# Side-chain swaps in a minibinder against a universal stress protein

## The starting design

The starting design was a 70-residue minibinder, modelled against a universal stress protein family protein with one strand and one loop paired to the target's backbone.

Starting design: DKLNYYDLLIKLTKDGDYYTINIKVLKEDNEESEEEAIVSKKELVKELAKILEKNGYEVPKSKFESELKQ

Target: MDVLMGLGGSDESIKTLRRTIERTREVDDDLTVAILEKPESKRSQEEMREQAEELLDGTDIDADIVELEGDPGSALVDYAEQGEFDQLVIGGGTLSPMGKIQLGPITEFVLLNAPTTVKLVR

Folding the sequences together gives this model.
Amino acid sequence: MDVLMGLGGSDESIKTLRRTIERTREVDDDLTVAILEKPESKRSQEEMREQAEELLDGTDIDADIVELEGDPGSALVDYAEQGEFDQLVIGGGTLSPMGKIQLGPITEFVLLNAPTTVKLVR
Amino acid sequence: DKLNYYDLLIKLTKDGDYYTINIKVLKEDNEESEEEAIVSKKELVKELAKILEKNGYEVPKSKFESELKQ
């Protein structure tokens, strides 16, 4: 499968990447990590690229890393369509005080507009 | 005994004025469940939000409606 993962700058996003790398190894998928542009993000795109490279360097997989510009949801959906990816992976959101996962706005957009199967990772 | 390892696979397939929502819940012990719903475009956001809430998500309704592109 050709898998595209959207990487934001949160700790939850990094956990999602780690789990996605493990799955990629297990099922021999092709992974592309798309670094999103989020102005409110804890990490810059450079920091996110460095983090992704560090996680991948500890593995035997050879994933592509791309940096997307503009609105994160639109950029991710457009990239997934243009590249004819089979699956789009994104983190589901942040844990709420009530113990539920609060769906983020990027994830909302992706779920409604993506041309692919979308995998929500906890 | 690993709680909360439920990934969701969601696919929307458009067919004219209707959408098919396919949901697969991936559990760690290789258990899977699949659901399918067929809804109009007008009902898509409501039904998808309902399925997500059933699976442990909180969905901000006002934002969810605004994210559906024409």

All structures and binding effects described here were predicted by computation, and none was measured.

In the binder's first strand, L8 and I10 made backbone hydrogen bonds with the target's L120 and V118, while D7 formed salt bridges with the target's R19 and K119. The binder's loop from G56 to V59 lay along the target's I101 and L103. The binder's L12, L48, L52, F64 and L68 covered a hydrophobic patch, L111 and L112, on a target helix, and its E67 sat near E108 of that same helix. Each mutant was made from the running best and compared with it.

## The pairing loop and the helical patch

The first mutant combined E58G with K69Y and ranked far lower than the starting design. E58 had touched the target's K100 and Q102 and paired with the backbone of I101 and L103, and glycine kept none of this. Position 69 left the target's N113 for R23, and the whole pose shifted. Glycine's flexibility may have loosened the loop, although either swap could have been responsible.

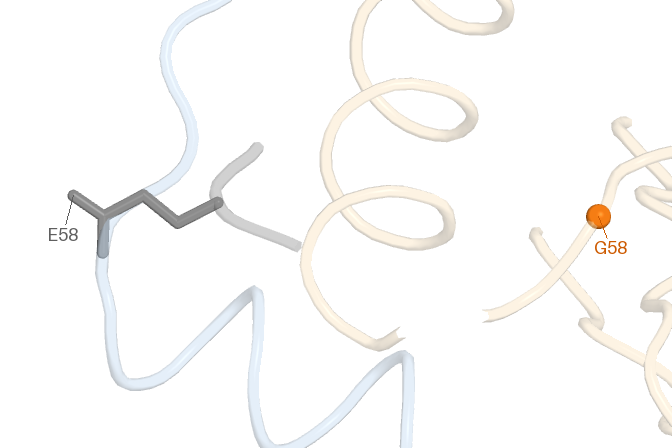
E58G, with the old binder laid onto the new pose, the old side chain gray and the new one orange; target residues, blue in close-ups, are too distant to be drawn here. In every panel, a dashed line is a polar contact in that particular model; only those that persist from model to model count as bonds in the text.

L44F, in the binder's first helix, left the ranking essentially unchanged. Leucine had made no lasting contact with the target, whereas phenylalanine reached the target's L112. The binder's L12 lost its own contact with L112, so one hydrophobic contact may simply have replaced another. The starting design remained the running best.

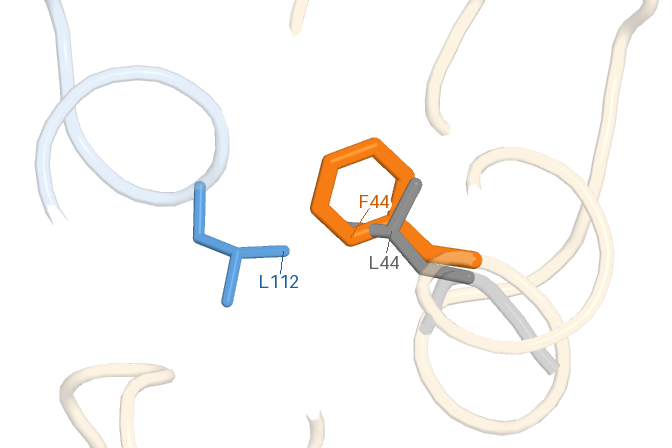
L44F beside the target's L112.

When L44F was paired with L48Y, the mutant ranked higher. L48 had rested against the target's L112, but tyrosine covered both L111 and L112 and hydrogen-bonded to the backbone of L111. The binder's K14 also gained a bond to the backbone of L112. Since L44F alone had been neutral, the gain pointed to the tyrosine, by itself or in concert with F44. Both swaps were carried forward.

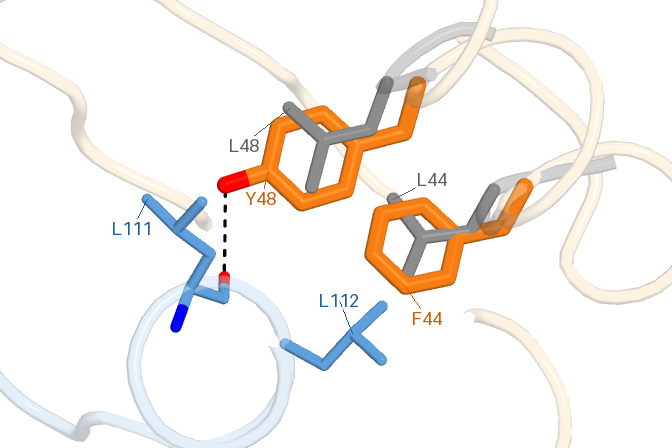
L48Y and L44F with the target's L111 and L112.

With Y48W and L52F in the same helix, the binder was predicted to bind more weakly. Tryptophan still covered the target's L111 and L112 but lacked the backbone hydrogen bond. F52 pressed against the target's L103, L111 and L120, where leucine had only grazed the surface. The added packing brought no benefit, perhaps because the two enlarged side chains crowded the patch.

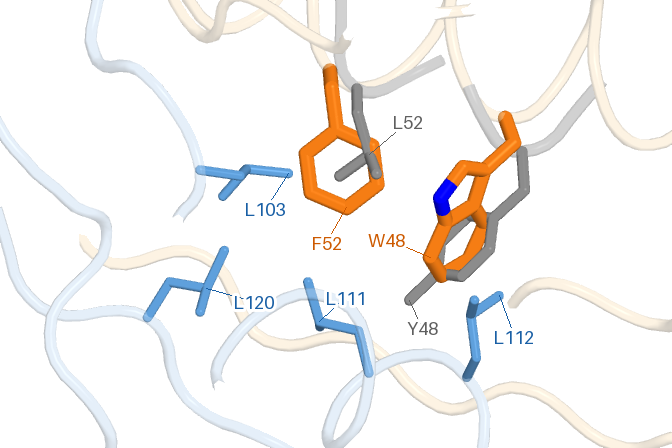
Y48W and L52F among the target's L103, L111, L112 and L120.

A mutant carrying L9F in the first strand and L68F near the C-terminus ranked worse. F9 kept the target's T117 and K119 and added Q87, while F68 met L112 much as leucine had. Nearby, the binder's D7 lost its contacts with the target's V121 and R122, which suggested that a bulkier strand sat less comfortably, though neither swap was tested alone.

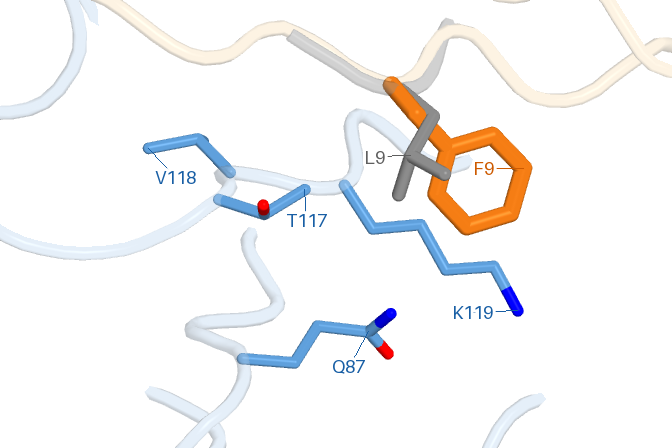
L9F with the target's Q87, T117, V118 and K119.

## Charged residues and the flanking loops

E67R, in the binder's second helix, was predicted to bind more tightly. Glutamate had placed a negative charge next to the target's E108. Arginine formed a salt bridge there instead, reached P105, and retained the packing against E108 and F109 and the backbone hydrogen bond to N113. No other contacts changed, so turning repulsion into attraction was the likely cause. R67 joined F44 and Y48 in the running best.

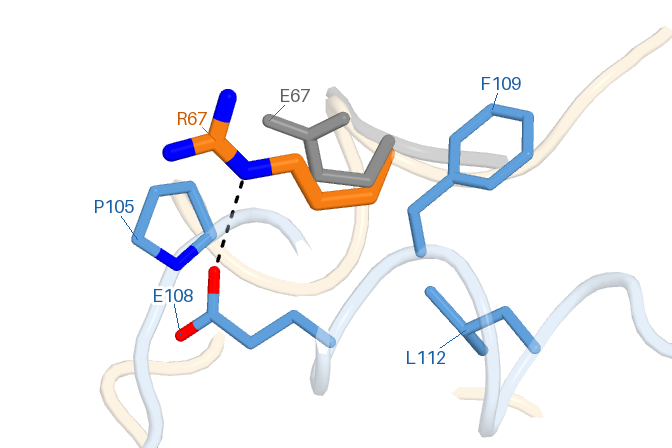
E67R with the target's P105, E108, F109 and L112.

Together, D29Y, E58V and F64V ranked lower. Tyrosine at loop position 29 still touched the target's R23 but could not reproduce aspartate's salt bridges with R23 and K119. V58 kept the backbone pairing with the target's I101 while its packing moved from Q102 to K100, and the smaller V64 held L112 but lost E108. The bond from the binder's Y48 to the target's L111 also disappeared, leaving several possible causes.

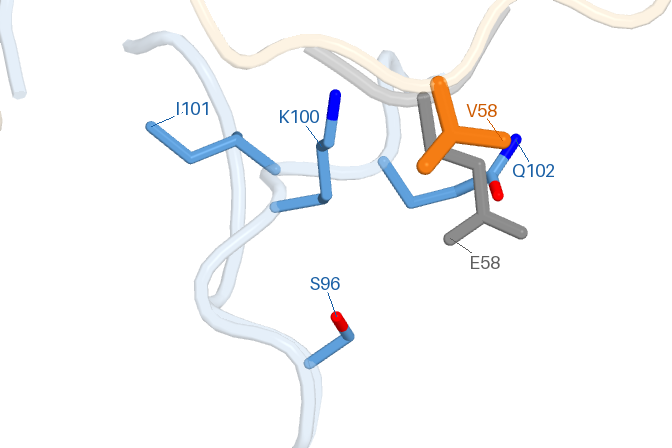
E58V with the target's S96, K100, I101 and Q102.

The combination of Y5E, L8A and N55L ranked level with the running best. A8 gave up side-chain packing against the target's L120 but preserved the backbone hydrogen bond, which needs no large side chain. E5 merely brushed the target's R122, where tyrosine had made no stable contact, and L55 lost asparagine's backbone hydrogen bond to that residue. The lost contacts appeared dispensable in this setting.

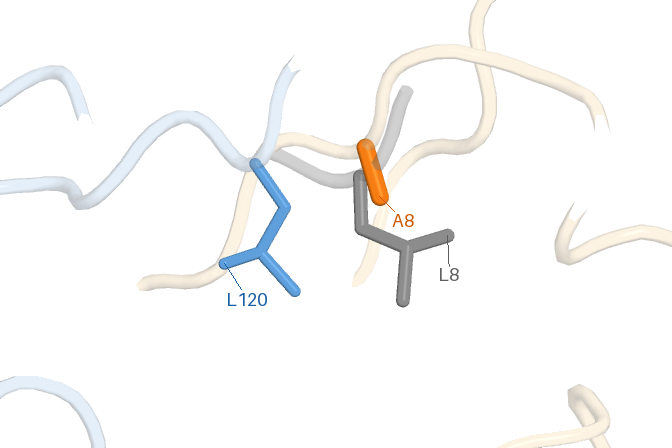
L8A beside the target's L120.

Three loop swaps, Y6V, D29N and V59K, weakened the predicted binding. V6 sat more firmly against the target's R122 than tyrosine had, but neutral N29 lost the salt bridges with the target's R23 and K119, and K59 lost valine's faint contact with L103. Removing an acid and adding a base may have suited this basic region poorly, although the individual effects could not be separated.

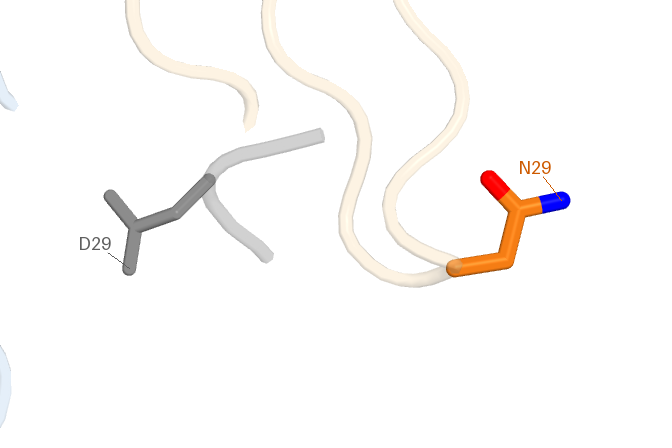
D29N, with the old binder laid onto the new pose and no target residue near enough to be drawn.

## The first strand and the N-terminal loop

K14V made no appreciable difference to the ranking. Lysine had hydrogen-bonded to the backbone of the target's L112, and valine made no persistent contact. As the rest of the interface was undisturbed, that bond probably contributed little. The swap was not kept.

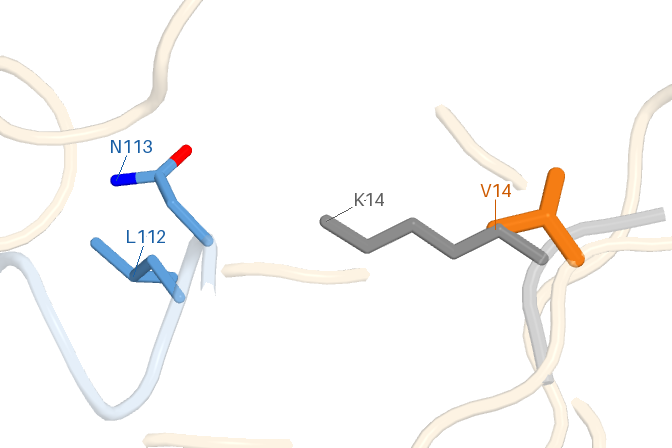
K14V near the target's L112 and N113.

On the same strand, L12F ranked lower. Leucine had only skimmed the target's L111 and L112, whereas phenylalanine settled against L112, and the binder's F64 gained a contact with L111. These gains did not explain the decline. One possibility was that a patch already covered by the binder's F44, Y48 and F64 had little room for another ring.

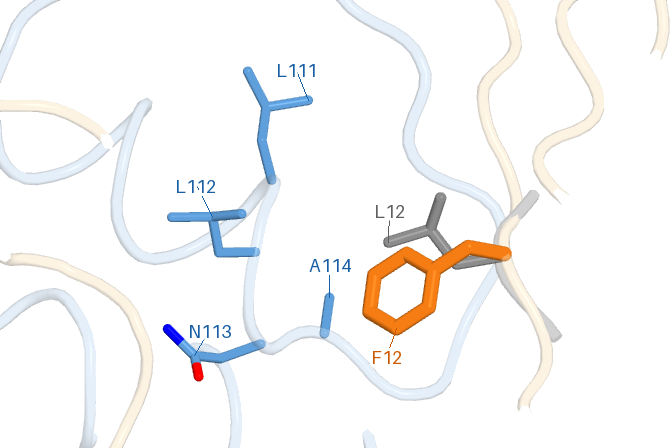
L12F with the target's L111, L112, N113 and A114.

The mutant with K2F, Y5I and N55L ranked better. Positions 2 and 5 had no stable contact with the target before or after, L55 gave up the hydrogen bond to the target's R122, and the binder's I10 ceased to touch L120. The contacts therefore offered no explanation, and the more hydrophobic residues may have acted through the binder's own structure. All three swaps entered the running best.

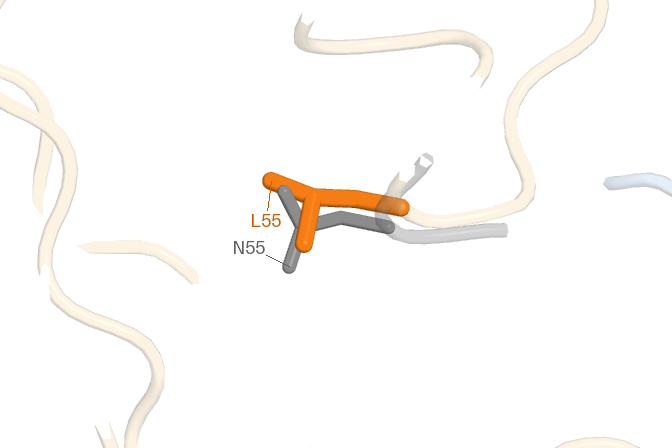
N55L, with no target residue close enough to be drawn.

## The paired strands and the adjoining helix

D7A, Y48F and K69V together ranked about the same as the new running best. A7 still lay against the target's K119 and V121 but lost the salt bridge with R19 and the bond to R122. F48 covered the target's L111 and L112 without tyrosine's hydrogen bond, and V69 kept lysine's contacts with F109 and N113. The ring at position 48 thus seemed to matter more than its hydroxyl, although new contacts from the binder's F2 and Y6 may have compensated. None of these swaps was retained.

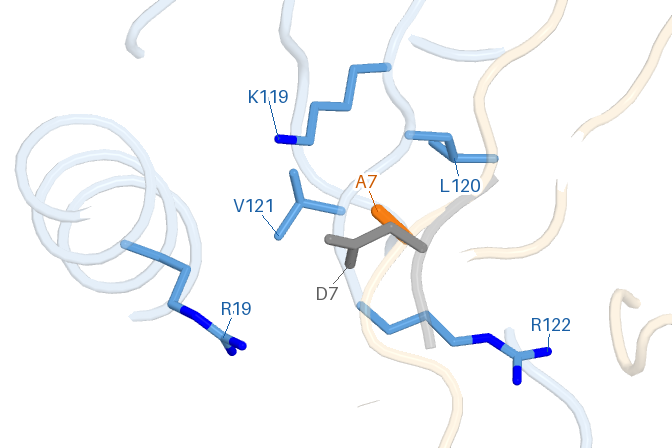
D7A with the target's R19, K119, L120, V121 and R122.

Predicted binding was weaker with L9F, F44M and Y48Q. F9 touched the target's T117 and K119 as leucine had, and M44 stayed on L112. Q48, however, kept only the packing against L111, losing L112 and the hydrogen bond. This was consistent with a preference for a ring at position 48, but L9F had now appeared in two lower-ranking mutants, each time with the binder's D7 detached from the target's V121 and R122.

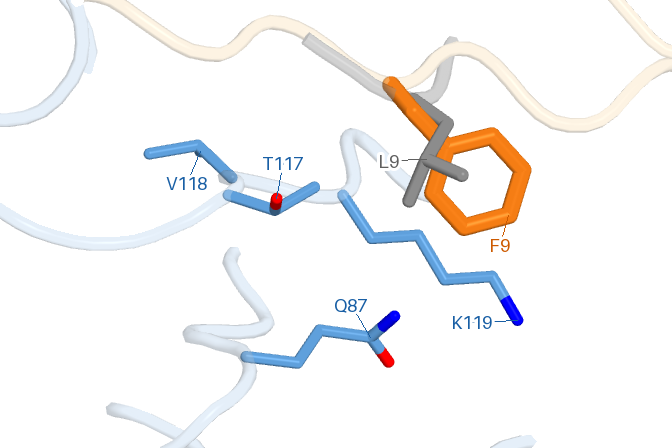
L9F alongside the target's Q87, T117, V118 and K119.

A mutant bearing L3S, L12Y and E58V ranked far worse. S3 lost leucine's packing against the target's I101. Y12 lay against the target's L112 and bonded to its backbone, while the binder's K14 lost its bond there. V58 stayed paired with the target's I101 but lacked glutamate's hydrogen bond to Q102. A ring at position 12 had been unfavorable alone and V58 had featured in an earlier decline, so several costs may have accumulated.

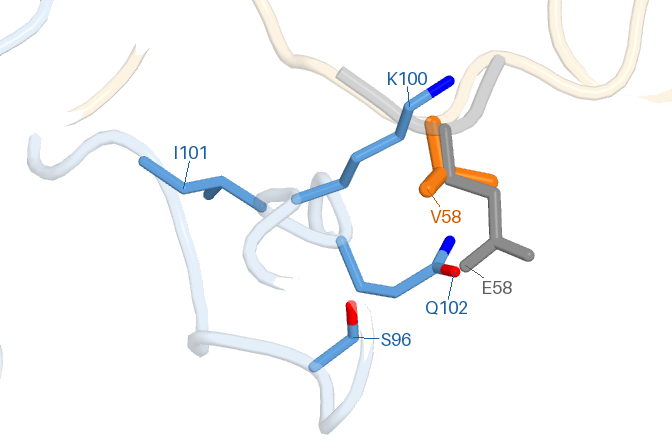
E58V alongside the target's S96, K100, I101 and Q102.

With L8I and I10H in its paired strand, the binder was predicted to bind much more weakly. The backbone bonds to the target's L120 and V118 survived. I8 lost its side-chain contact with L120, while H10 gained contacts with L111 and L120. Because alanine had shed the same packing at position 8 without evident harm, the likelier cause was a polar histidine placed among leucines, though a cost from the branched isoleucine could not be excluded.

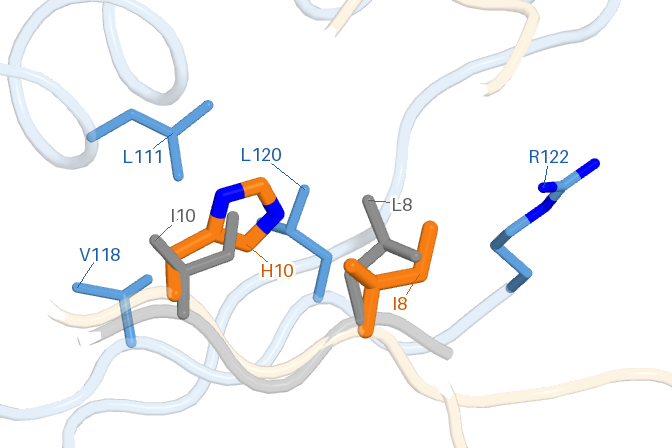
I10H and L8I with the target's L111, V118, L120 and R122.

The swaps I5D, L8W and L68T gave a far lower ranking. W8 kept the backbone bond to the target's L120, but its ring lay against R122 instead. T68 made only glancing contact with the target's L112 and N113, where leucine had sat against L112, and D5, at a previously unengaged position, scarcely reached the target's R19. An oversized strand residue and poorer cover of the hydrophobic patch were both plausible causes.

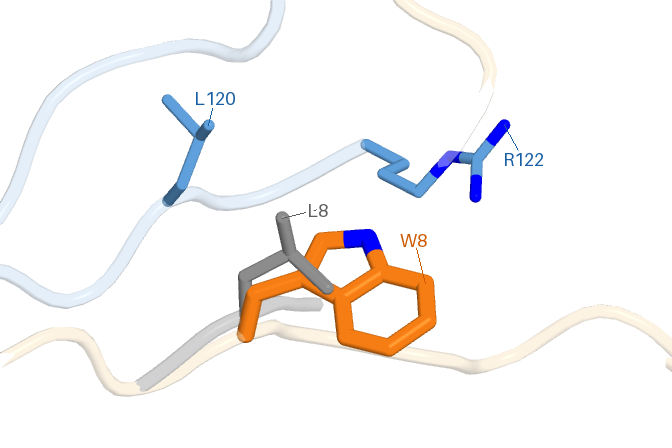
L8W with the target's L120 and R122.

Combining I10Q, D29N and R67H produced a mutant that ranked much worse. It could not be placed reliably on the target, so its new contacts were unknown. In the running best, I10 had paired with the target's V118, D29 had formed salt bridges with the target's R23 and K119, and R67 with E108. Making the strand more polar while removing charge from both flanks may have undermined several anchors at once.

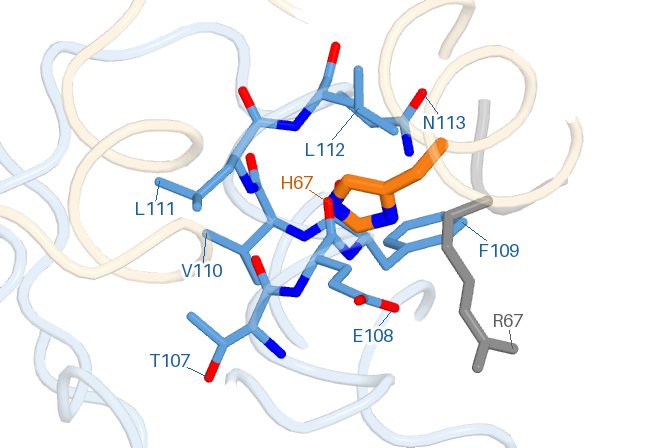
R67H, with the mutant laid onto the earlier design's pose beside the target's T107 through N113.

## The interface as a whole

The best design overall carried K2F, Y5I, L44F, L48Y, N55L and E67R. It ranked far higher than the starting design, and its interface was predicted with confidence.

Final design: DFLNIYDLLIKLTKDGDYYTINIKVLKEDNEESEEEAIVSKKEFVKEYAKILEKLGYEVPKSKFESRLKQ

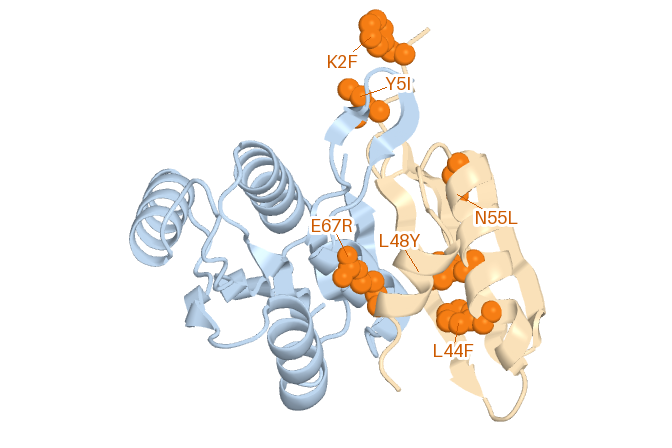
The whole final complex, with the target pale blue, the binder pale orange and the side chains that differ from the start shown as orange spheres.

The predictions favored a binder held by backbone pairing, through positions 8 and 10 to the target's L120 and V118, and through positions 56 and 58 to the target's I101. They favored hydrophobic cover of the target's L111 and L112, with tyrosine or phenylalanine at position 48 accompanied by F44, F64 and L68. The clearest single preference was for arginine at position 67, opposite the target's E108. Acidic residues at 29 and 58, a hydrophobic residue at 10 and leucine at 9 also appeared preferable, as did the hydrophobic set at 2, 5 and 55, although all of these were varied only in combination. The side-chain hydrogen bond of K14 seemed optional.

The predictions disfavored an aromatic ring at position 12. Less certainly, because the swaps came in groups, they disfavored tryptophan at 8 or 48, phenylalanine at 9 or 52, polar residues at 10, glycine or valine at 58, and smaller side chains at 64 or 68. Extra contacts alone often brought no gain, and the modelled interface fared best with its backbone pairing intact, its charges complemented and its hydrophobic patch covered without excess bulk.